Side chains at the interface of a minibinder and an LprI domain protein

The target was a lysozyme inhibitor LprI N-terminal domain-containing protein from Pseudomonadota: MTGKTFLLPIMLTALAAAPLSAQSVRQDYPGCDLTQQRTLKAPTGGTIRDPRQAHIAMRANILQADISTARKARRLSQAEAQKLWNAVTRIRRDANRFVAKQGFLSAGETASYDRALDGVAMRVCRG

The starting design was a minibinder of 91 residues: EEVLSLPEPLDEPDWRDGEVLGLIWIKDGKKLIFKIFRFKLDDDSDDNKKKIAKKFLKAYKKAKKKNPGKKVKAFLDDPKINDLFKKFAKK

Predicted complex (target, then binder):
């Protein structure tokens, strides 16, 4: 005899909704508008004939300029700025390597490089 | 005052200074056209900073004139020079 069950009130509303750290990034620098940066279109020319490669390369240029701005504003130490600059250079180099091998970047590869650049941008743009 | 309209790599900056990068971008629907300008900062004087800001202002005004009705944004990678540019451009 017995057995009492307590009703739990509210399950959690679990939504991980996501917190994304995708909450809005401060827009101190040009590369900090991630939506715009992911959709930018860059001209091809010279050694860059693939449009997705051009997109990654131009985005890398913008972000490296933003790293320079953040260093000049003393928001980054010299060592930190160098580290972030080198990370962007590695992303560009890796994309260039894939294009040298296969002639293009796939949509999946481009999305992966865009995510990596977003990570650097979040570090630079955090204020 | 070099304009880089292709996605050529930037040189690694001298972290002690010597160059100022200017960025102009033009939004045309979903297209974004980007230009990068390079200026030498010979010394840290206010006159040289004003000179760079005024040169960049000319480029910004030219871009606005050539792209009527489109959003044109501009930014310099030196905080003090960018502030001067923004003040000059506010008119």
């Amino acid at each position: 005899m017995t057995g009492k069950t307590f009703l739990l009130p509210i399950m959690l509303t679990a939504l991980a909704a996501a917190p994304l750290s995708a909450q809005s990034v401060r827009q101190d620098y040009p590369g900090c508008d991630l939506t715009q940066q992911r959709t930018l279109k860059a001209p091809t020319g010279g050694t860059i004939r693939d449009p997705r490669q051009a997109h990654i390369a131009m985005r890398a240029n913008i972000l490296q300029a933003d790293i320079s701005t953040a260093r000049k504003a003393r928001r980054l130490s010299q060592a930190e700025a160098q580290k972030l600059w080198n990370a962007v250079t590695r992303i560009r180099r890796d994309a260039n390597r894939f294009v040298a091998k296969q002639g293009f970047l796939s949509a999946g590869e481009t999305a992966s490089y865009d995510r990596a650049l977003d990570g650097v941008a979040m570090r630079v743009c955090r204020g | 005052e070099e304009v880089l309209s292709l996605p050529e790599p930037l040189d690694e900056p001298d972290w002690r200074d010597g160059e100022v990068l200017g960025l102009i971008w033009i939004k045309d629907g979903k297209k974004l056209i980007f230009k990068i300008f390079r200026f030498k900062l010979d010394d840290d004087s206010d006159d040289n900073k004003k000179k760079i800001a005024k040169k960049f202002l000319k480029a910004y005004k030219k871009a606005k004139k050539k792209n009527p009705g489109k959003k044109v944004k501009a930014f310099l990678d030196d905080p003090k020079i960018n502030d001067l540019f923004k003040k000059f451009a506010k008119k």

The site was mostly helical. A binder loop, from Leu6 to Trp15, ran past the target's Pro43, Met58 and Asn61 to its Trp85. The binder's strands covered target Pro30, Ile62, Ala65 and Thr69, and its Asp77 met target Ser68 and Lys72. All structures and outcomes here were computed, and none was measured. Each design was made from, and compared with, the best so far, called the working design.

The Phe75Ile variant's predicted affinity was about the same as that of the starting design. Binder Phe75, on the fourth strand, had rested against target Tyr29, Pro30 and Thr69, whereas isoleucine found no lasting partner. The binder shifted and traded contacts elsewhere, so either the ring contributed little or the new pose compensated.

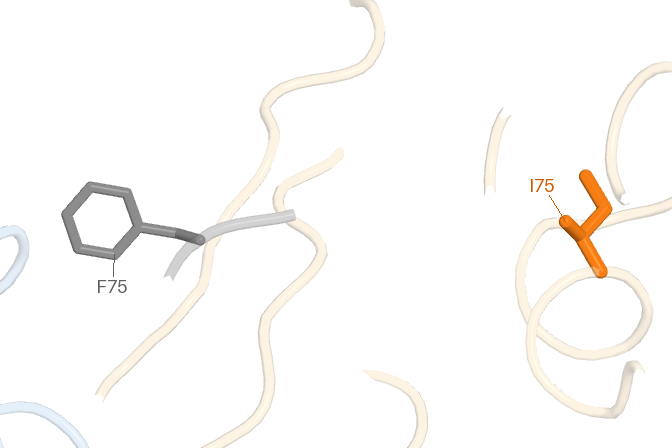
Phe75Ile, with the old binder laid onto the new pose, the old side chain gray and the new orange; target residues, blue in other close-ups, were too distant to draw. Only one of the repeated predictions is pictured each time, with dashes for its possible hydrogen bonds; the discussion ignores those that don't recur across predictions.

For Phe75Arg, the prediction was greatly enhanced binding. In place of the ring's contacts with target Tyr29 and Pro30, arginine formed a salt bridge with Asp66 and hydrogen bonds to Thr69 and the backbone of Asp28. A long, positively charged hydrogen-bond donor apparently suited this acidic patch. This became the working design.

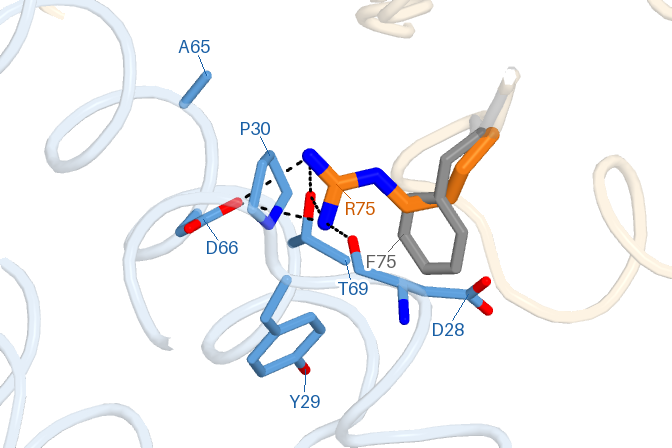
Phe75Arg, overlaid in the new pose, with target Asp28, Tyr29, Pro30, Asp66 and Thr69.

Next to the working design, the Arg75Lys variant was predicted to bind about equally well. Lysine kept the salt bridge to target Asp66 and the bond to the Asp28 backbone, but lacked the hydrogen bond to Thr69, which therefore seemed dispensable. Arginine stayed.

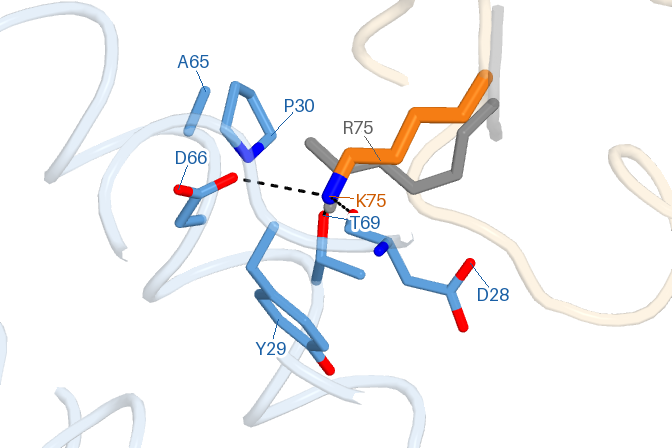
Arg75Lys beside target Asp28, Asp66 and Thr69.

The modelled affinity of Leu23Phe was lower than the working design's. On the binder's second strand, both leucine and phenylalanine lay against target Ala65, and the variant even added a backbone hydrogen bond from binder Lys30 to target Lys41. The contacts did not explain the loss, though a rigid ring may have fitted less comfortably.

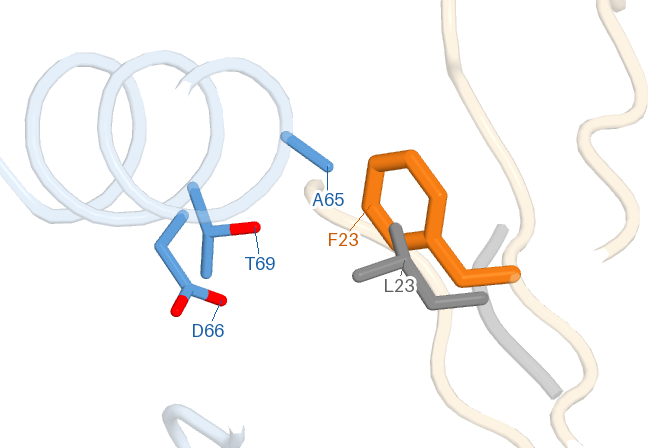
Leu23Phe near target Ala65, Asp66 and Thr69.

For Leu10Lys + Asp77Gln, the prediction was sharply reduced binding. Binder Leu10 had nestled among target Asn61, Gln64, Ala65 and Trp85, while lysine only grazed Arg93. Binder Gln77 hydrogen-bonded to target Ser68, Thr69 and the Ala65 backbone, but could not replace aspartate's salt bridge to Lys72. The pose also moved, costing binder Pro7 and Glu8 contacts. Either mutation could have been responsible.

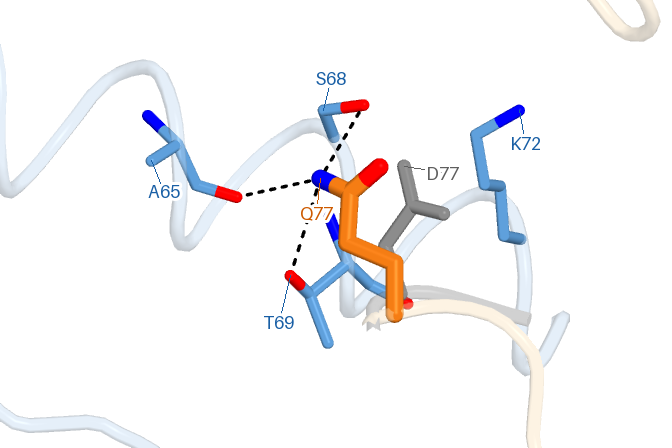
Asp77Gln with target Ala65, Ser68, Thr69 and Lys72.

Against the working design, Asp77Leu was expected to bind far worse. Leucine is close to aspartate in size, but could offer neither the hydrogen bond to target Ser68 nor the charge that paired with Lys72. That loss was a plausible cause, although the variant could not be placed reliably on the target. Asp77 stayed.

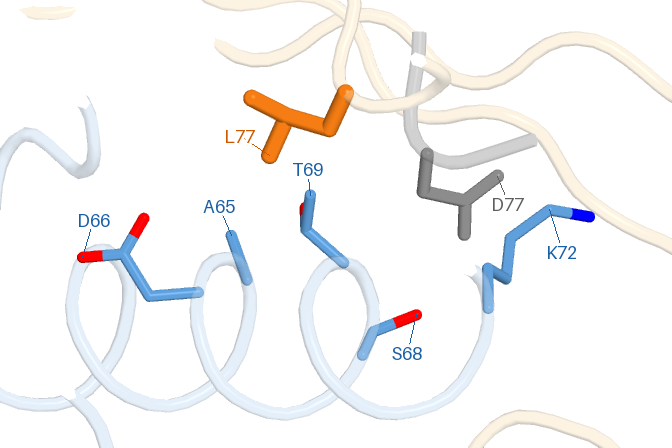
Asp77Leu with target Ser68, Thr69 and Lys72.

The computed affinity of Asp14Pro was higher than the working design's. Aspartate at this loop position had held no consistent contact, whereas proline sat against target Ser68 and Trp85. Binder Trp15 also reached target Ile67 and Lys72, and binder Arg16 took over from Glu12 in hydrogen-bonding to target Gln82. Proline probably helped by supplying a nonpolar surface and restricting the loop's shape. It was carried forward alongside Arg75.

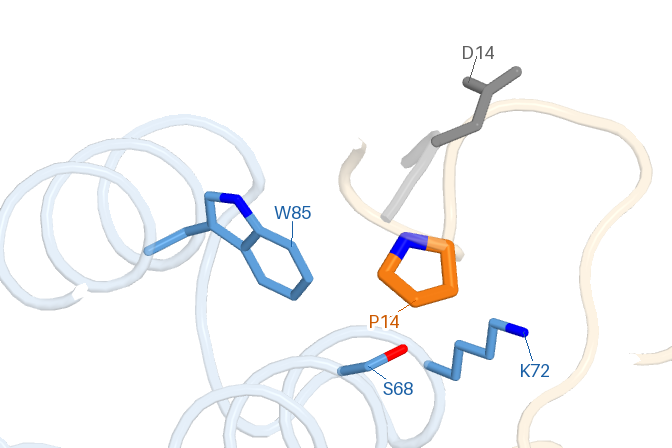
Asp14Pro, overlaid in the new pose, with target Ser68, Lys72 and Trp85.

Leu10Ala + Asp11Pro was predicted to reduce binding. Binder Leu10 had leaned on target Gln64 and Trp85, while alanine only brushed Asn61, Gln64 and Arg92. Binder position 11 stayed at the fringe of target Trp85. Lost packing or an awkwardly constrained backbone might have been the cause, but the pair did not separate the two.

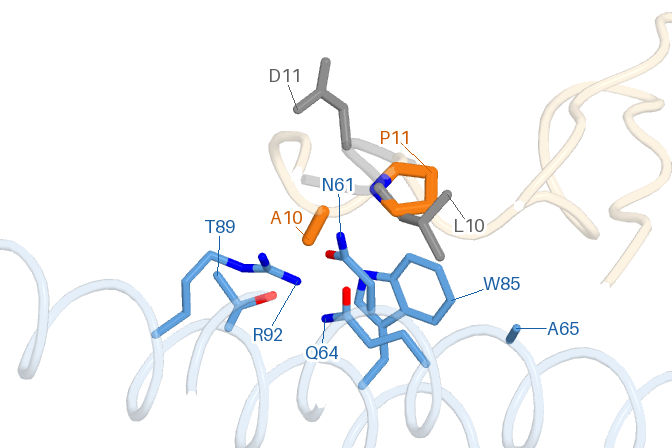
Leu10Ala + Asp11Pro among target Asn61, Gln64, Trp85 and Arg92.

Beside the working design, Leu23Lys + Arg75Asn was modelled as binding about equally well. Binder Asn75 kept only the hydrogen bond to the target's Asp28 backbone. Binder Lys23, still against target Ala65 as leucine had been, picked up the salt bridge to Asp66 and the hydrogen bond to Thr69. The target thus seemed to accept a positive charge from either strand. The working design kept Leu23 and Arg75.

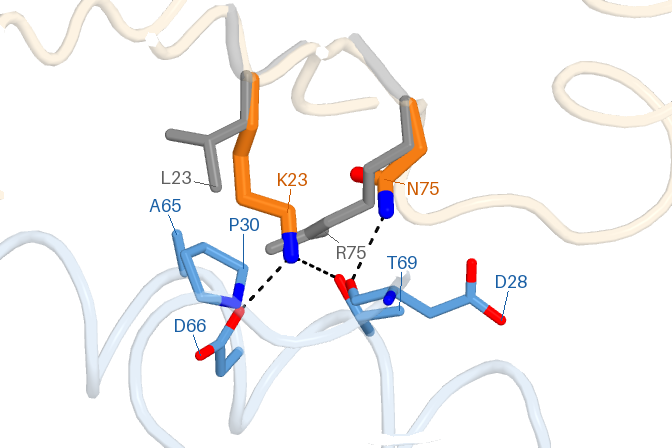
Leu23Lys + Arg75Asn with target Asp28, Ala65, Asp66 and Thr69.

With Arg75Phe, predicted affinity was lower than the working design's. The restored ring lay on target Pro30 and Thr69, but gave up the salt bridge to Asp66 and the hydrogen bonds to Asp28 and Thr69. With no lysine at binder position 23 to step in, nonpolar contact appeared to be a poor substitute.

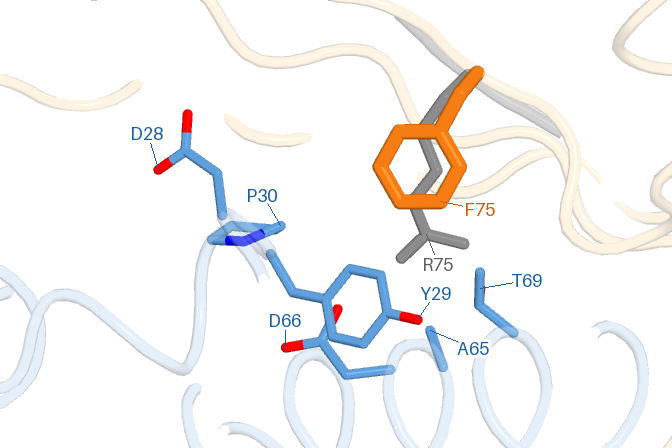
Arg75Phe beside target Asp28, Pro30, Asp66 and Thr69.

For Glu12Asp, the prediction was essentially no effect on binding. Both acidic side chains only skimmed target Trp85, so shortening this loop residue while keeping its charge had little to disturb. The mutation was not kept.

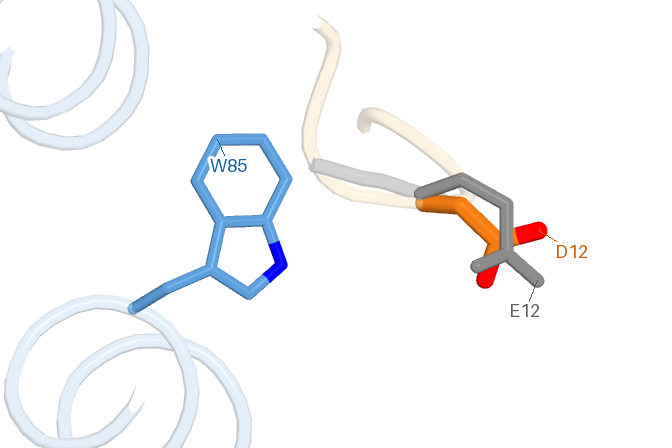
Glu12Asp near target Trp85.

Relative to the working design, Pro79Trp was computed to bind worse. Proline, in the binder's second helix, had rested on target Lys72. Tryptophan lost that contact and made only a glancing one with target Asp28, suggesting that the larger ring found no useful place to settle.

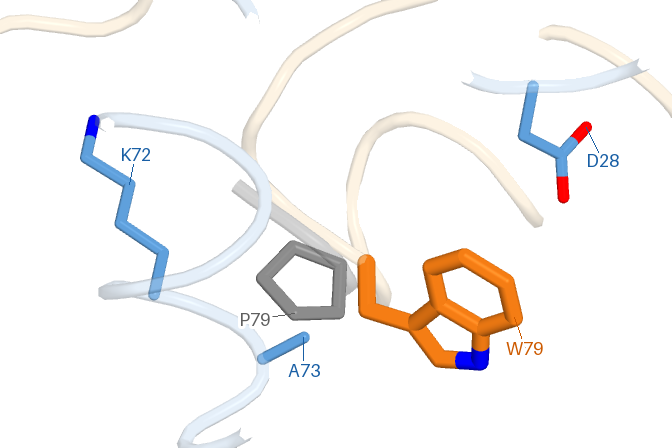
Pro79Trp with target Asp28, Lys72 and Ala73.

The expected affinity of Trp15Gln fell below the working design's. The binder's tryptophan had spread across target Ile67, Ser68, Arg71, Lys72, Ala81 and Trp85. Glutamine scarcely reached Arg71, and binder Arg16 lost its hydrogen bond to target Gln82. A smaller, polar side chain presumably could not cover the surface that the broad indole ring had.

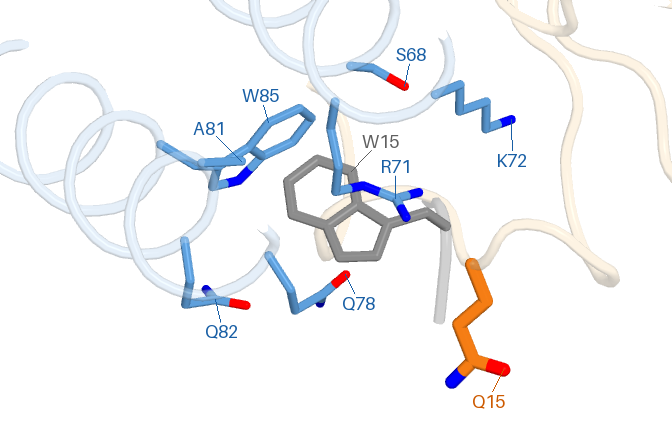
Trp15Gln among target Ser68, Arg71, Lys72, Ala81 and Trp85.

Glu12Gly + Leu32Thr was predicted to enhance binding. Binder position 12 remained marginal to target Trp85, while Thr32, on the third strand, kept leucine's contact with target Gln36 but not with Leu40. Elsewhere, binder Leu6 gained target Gly45, and binder Phe34 gained target Gln36. A more flexible loop or a smaller strand residue may have let these neighbors settle, but neither mutation could be credited alone. Both entered the working design.

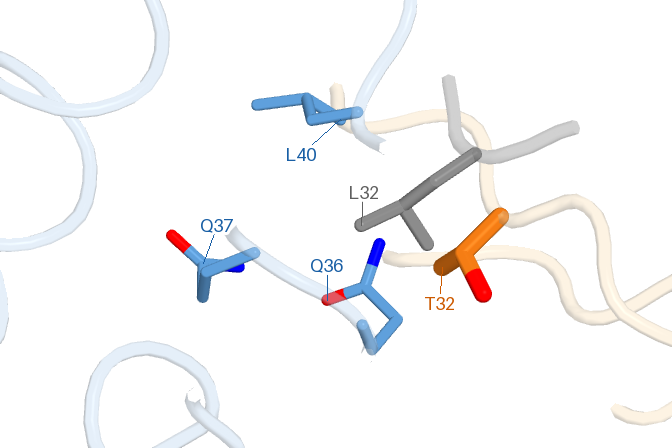
Leu32Thr beside target Gln36, Gln37 and Leu40.

Next to this working design, Leu10Lys was predicted to bind about equally well. Leucine's contacts with target Asn61 and Trp85 disappeared, and binder Leu6 and Pro7 lost some of theirs. Binder Pro13 and Leu21 gained target Gln82 and Trp85 respectively, perhaps in compensation. This tolerance pointed to Asp77Gln as the likelier problem in the earlier pair, although the surrounding design had since changed. Leu10 stayed.

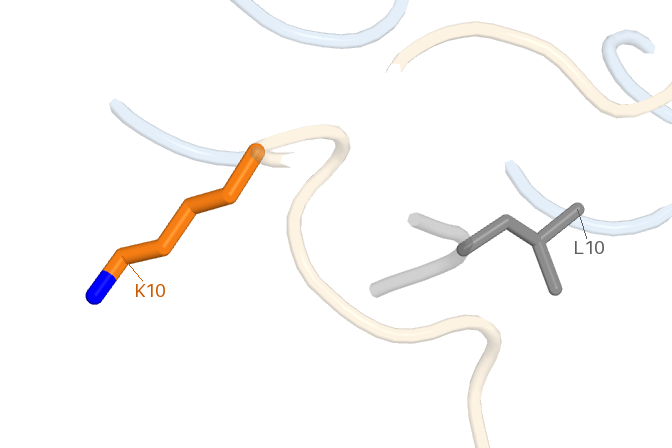
Leu10Lys, overlaid in the new pose, with no target residue near enough to draw.

The modelled affinity of Ile36Arg roughly matched the working design's. Either side chain, on the binder's third strand, lay against target Asn61. Binder Pro7 switched its backbone hydrogen bond from target Arg92 to Asn61, which binder Leu10 no longer touched. The added charge found no acidic partner, possibly explaining the lack of benefit, and Ile36 was retained.

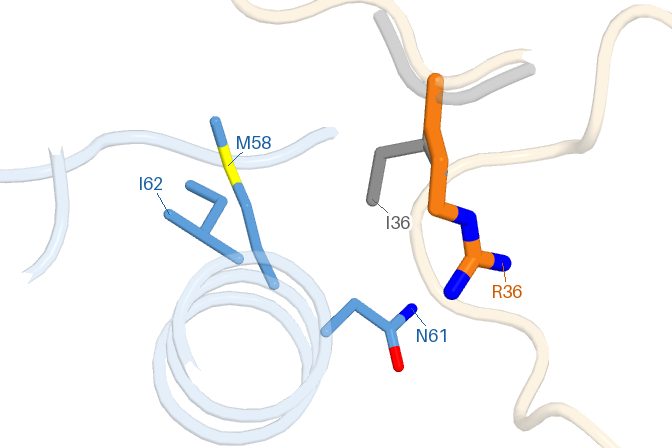
Ile36Arg with target Met58, Asn61 and Ile62.

For Arg75Lys, now in the newer working design, the prediction was little change in binding. Lysine reproduced arginine's salt bridge to target Asp66 and its hydrogen bonds to Thr69 and the Asp28 backbone. The two basic residues again looked interchangeable, and arginine was kept.

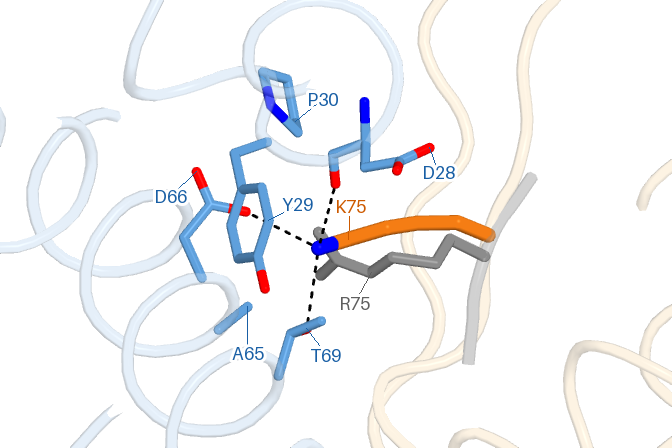
Arg75Lys among target Asp28, Pro30, Asp66 and Thr69.

Compared with the working design, Pro13Ile + Val20Ser was expected to bind worse. Isoleucine met target Trp85 as proline had, and binder position 20, on the second strand, stayed at the edge of target Lys72. The losses lay elsewhere: binder Leu6 left target Pro43, binder Pro7 lost its backbone bond to target Arg92, and binder Trp15 left target Ile67. Removing proline may have loosened the loop, though serine, which favors strands less than valine does, could also have contributed.

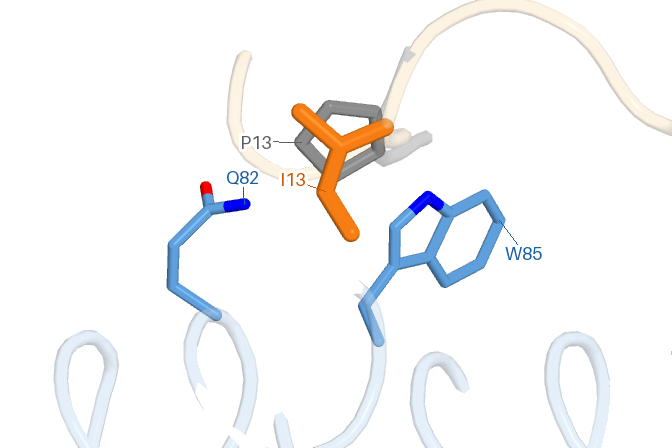
Pro13Ile beside target Gln82 and Trp85.

The computed affinity of Leu10Ile was about the same as the working design's. Isoleucine preserved the contacts with target Asn61 and Trp85, as suited a hydrophobic residue of the same size, and the working design was left unchanged.

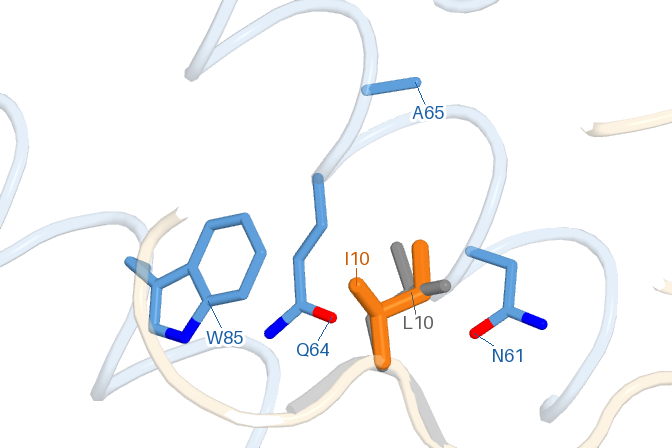
Leu10Ile with target Asn61, Gln64, Ala65 and Trp85.

The best design overall carried Glu12Gly + Asp14Pro + Leu32Thr + Phe75Arg. Its interface was modelled with confidence, and it was predicted to bind far better than the start.

Its sequence was: EEVLSLPEPLDGPPWRDGEVLGLIWIKDGKKTIFKIFRFKLDDDSDDNKKKIAKKFLKAYKKAKKKNPGKKVKARLDDPKINDLFKKFAKK

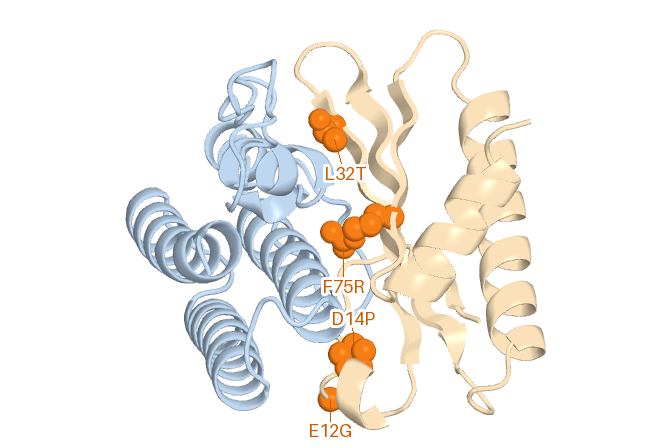
The final complex, with the target pale blue, the binder pale orange and the side chains that differed from the start as orange spheres.

Taken together, the predictions favored complementary charges facing the target's Asp66 and Lys72. Asp66 was well served by arginine or lysine at binder position 75, which also bonded to the target's Asp28 backbone; binder Lys23 combined with Asn75 was a comparable arrangement. Target Lys72 and Ser68 were best matched by the binder's short, acidic Asp77. Around target Trp85, the predictions favored ring-shaped side chains in the binder loop: a broad tryptophan at 15, proline at 14 and possibly proline at 13. Binder Gly12 and Thr32 were favored as a pair, while position 10 tolerated isoleucine or lysine and position 36 tolerated arginine.

The predictions argued against leaving target Asp66 without a positive partner, removing the acid at binder position 77, or trading Trp15 for a smaller polar residue. They also disfavored bulky aromatic replacements for binder Leu23 and Pro79, and the combinations Leu10Ala + Asp11Pro and Pro13Ile + Val20Ser.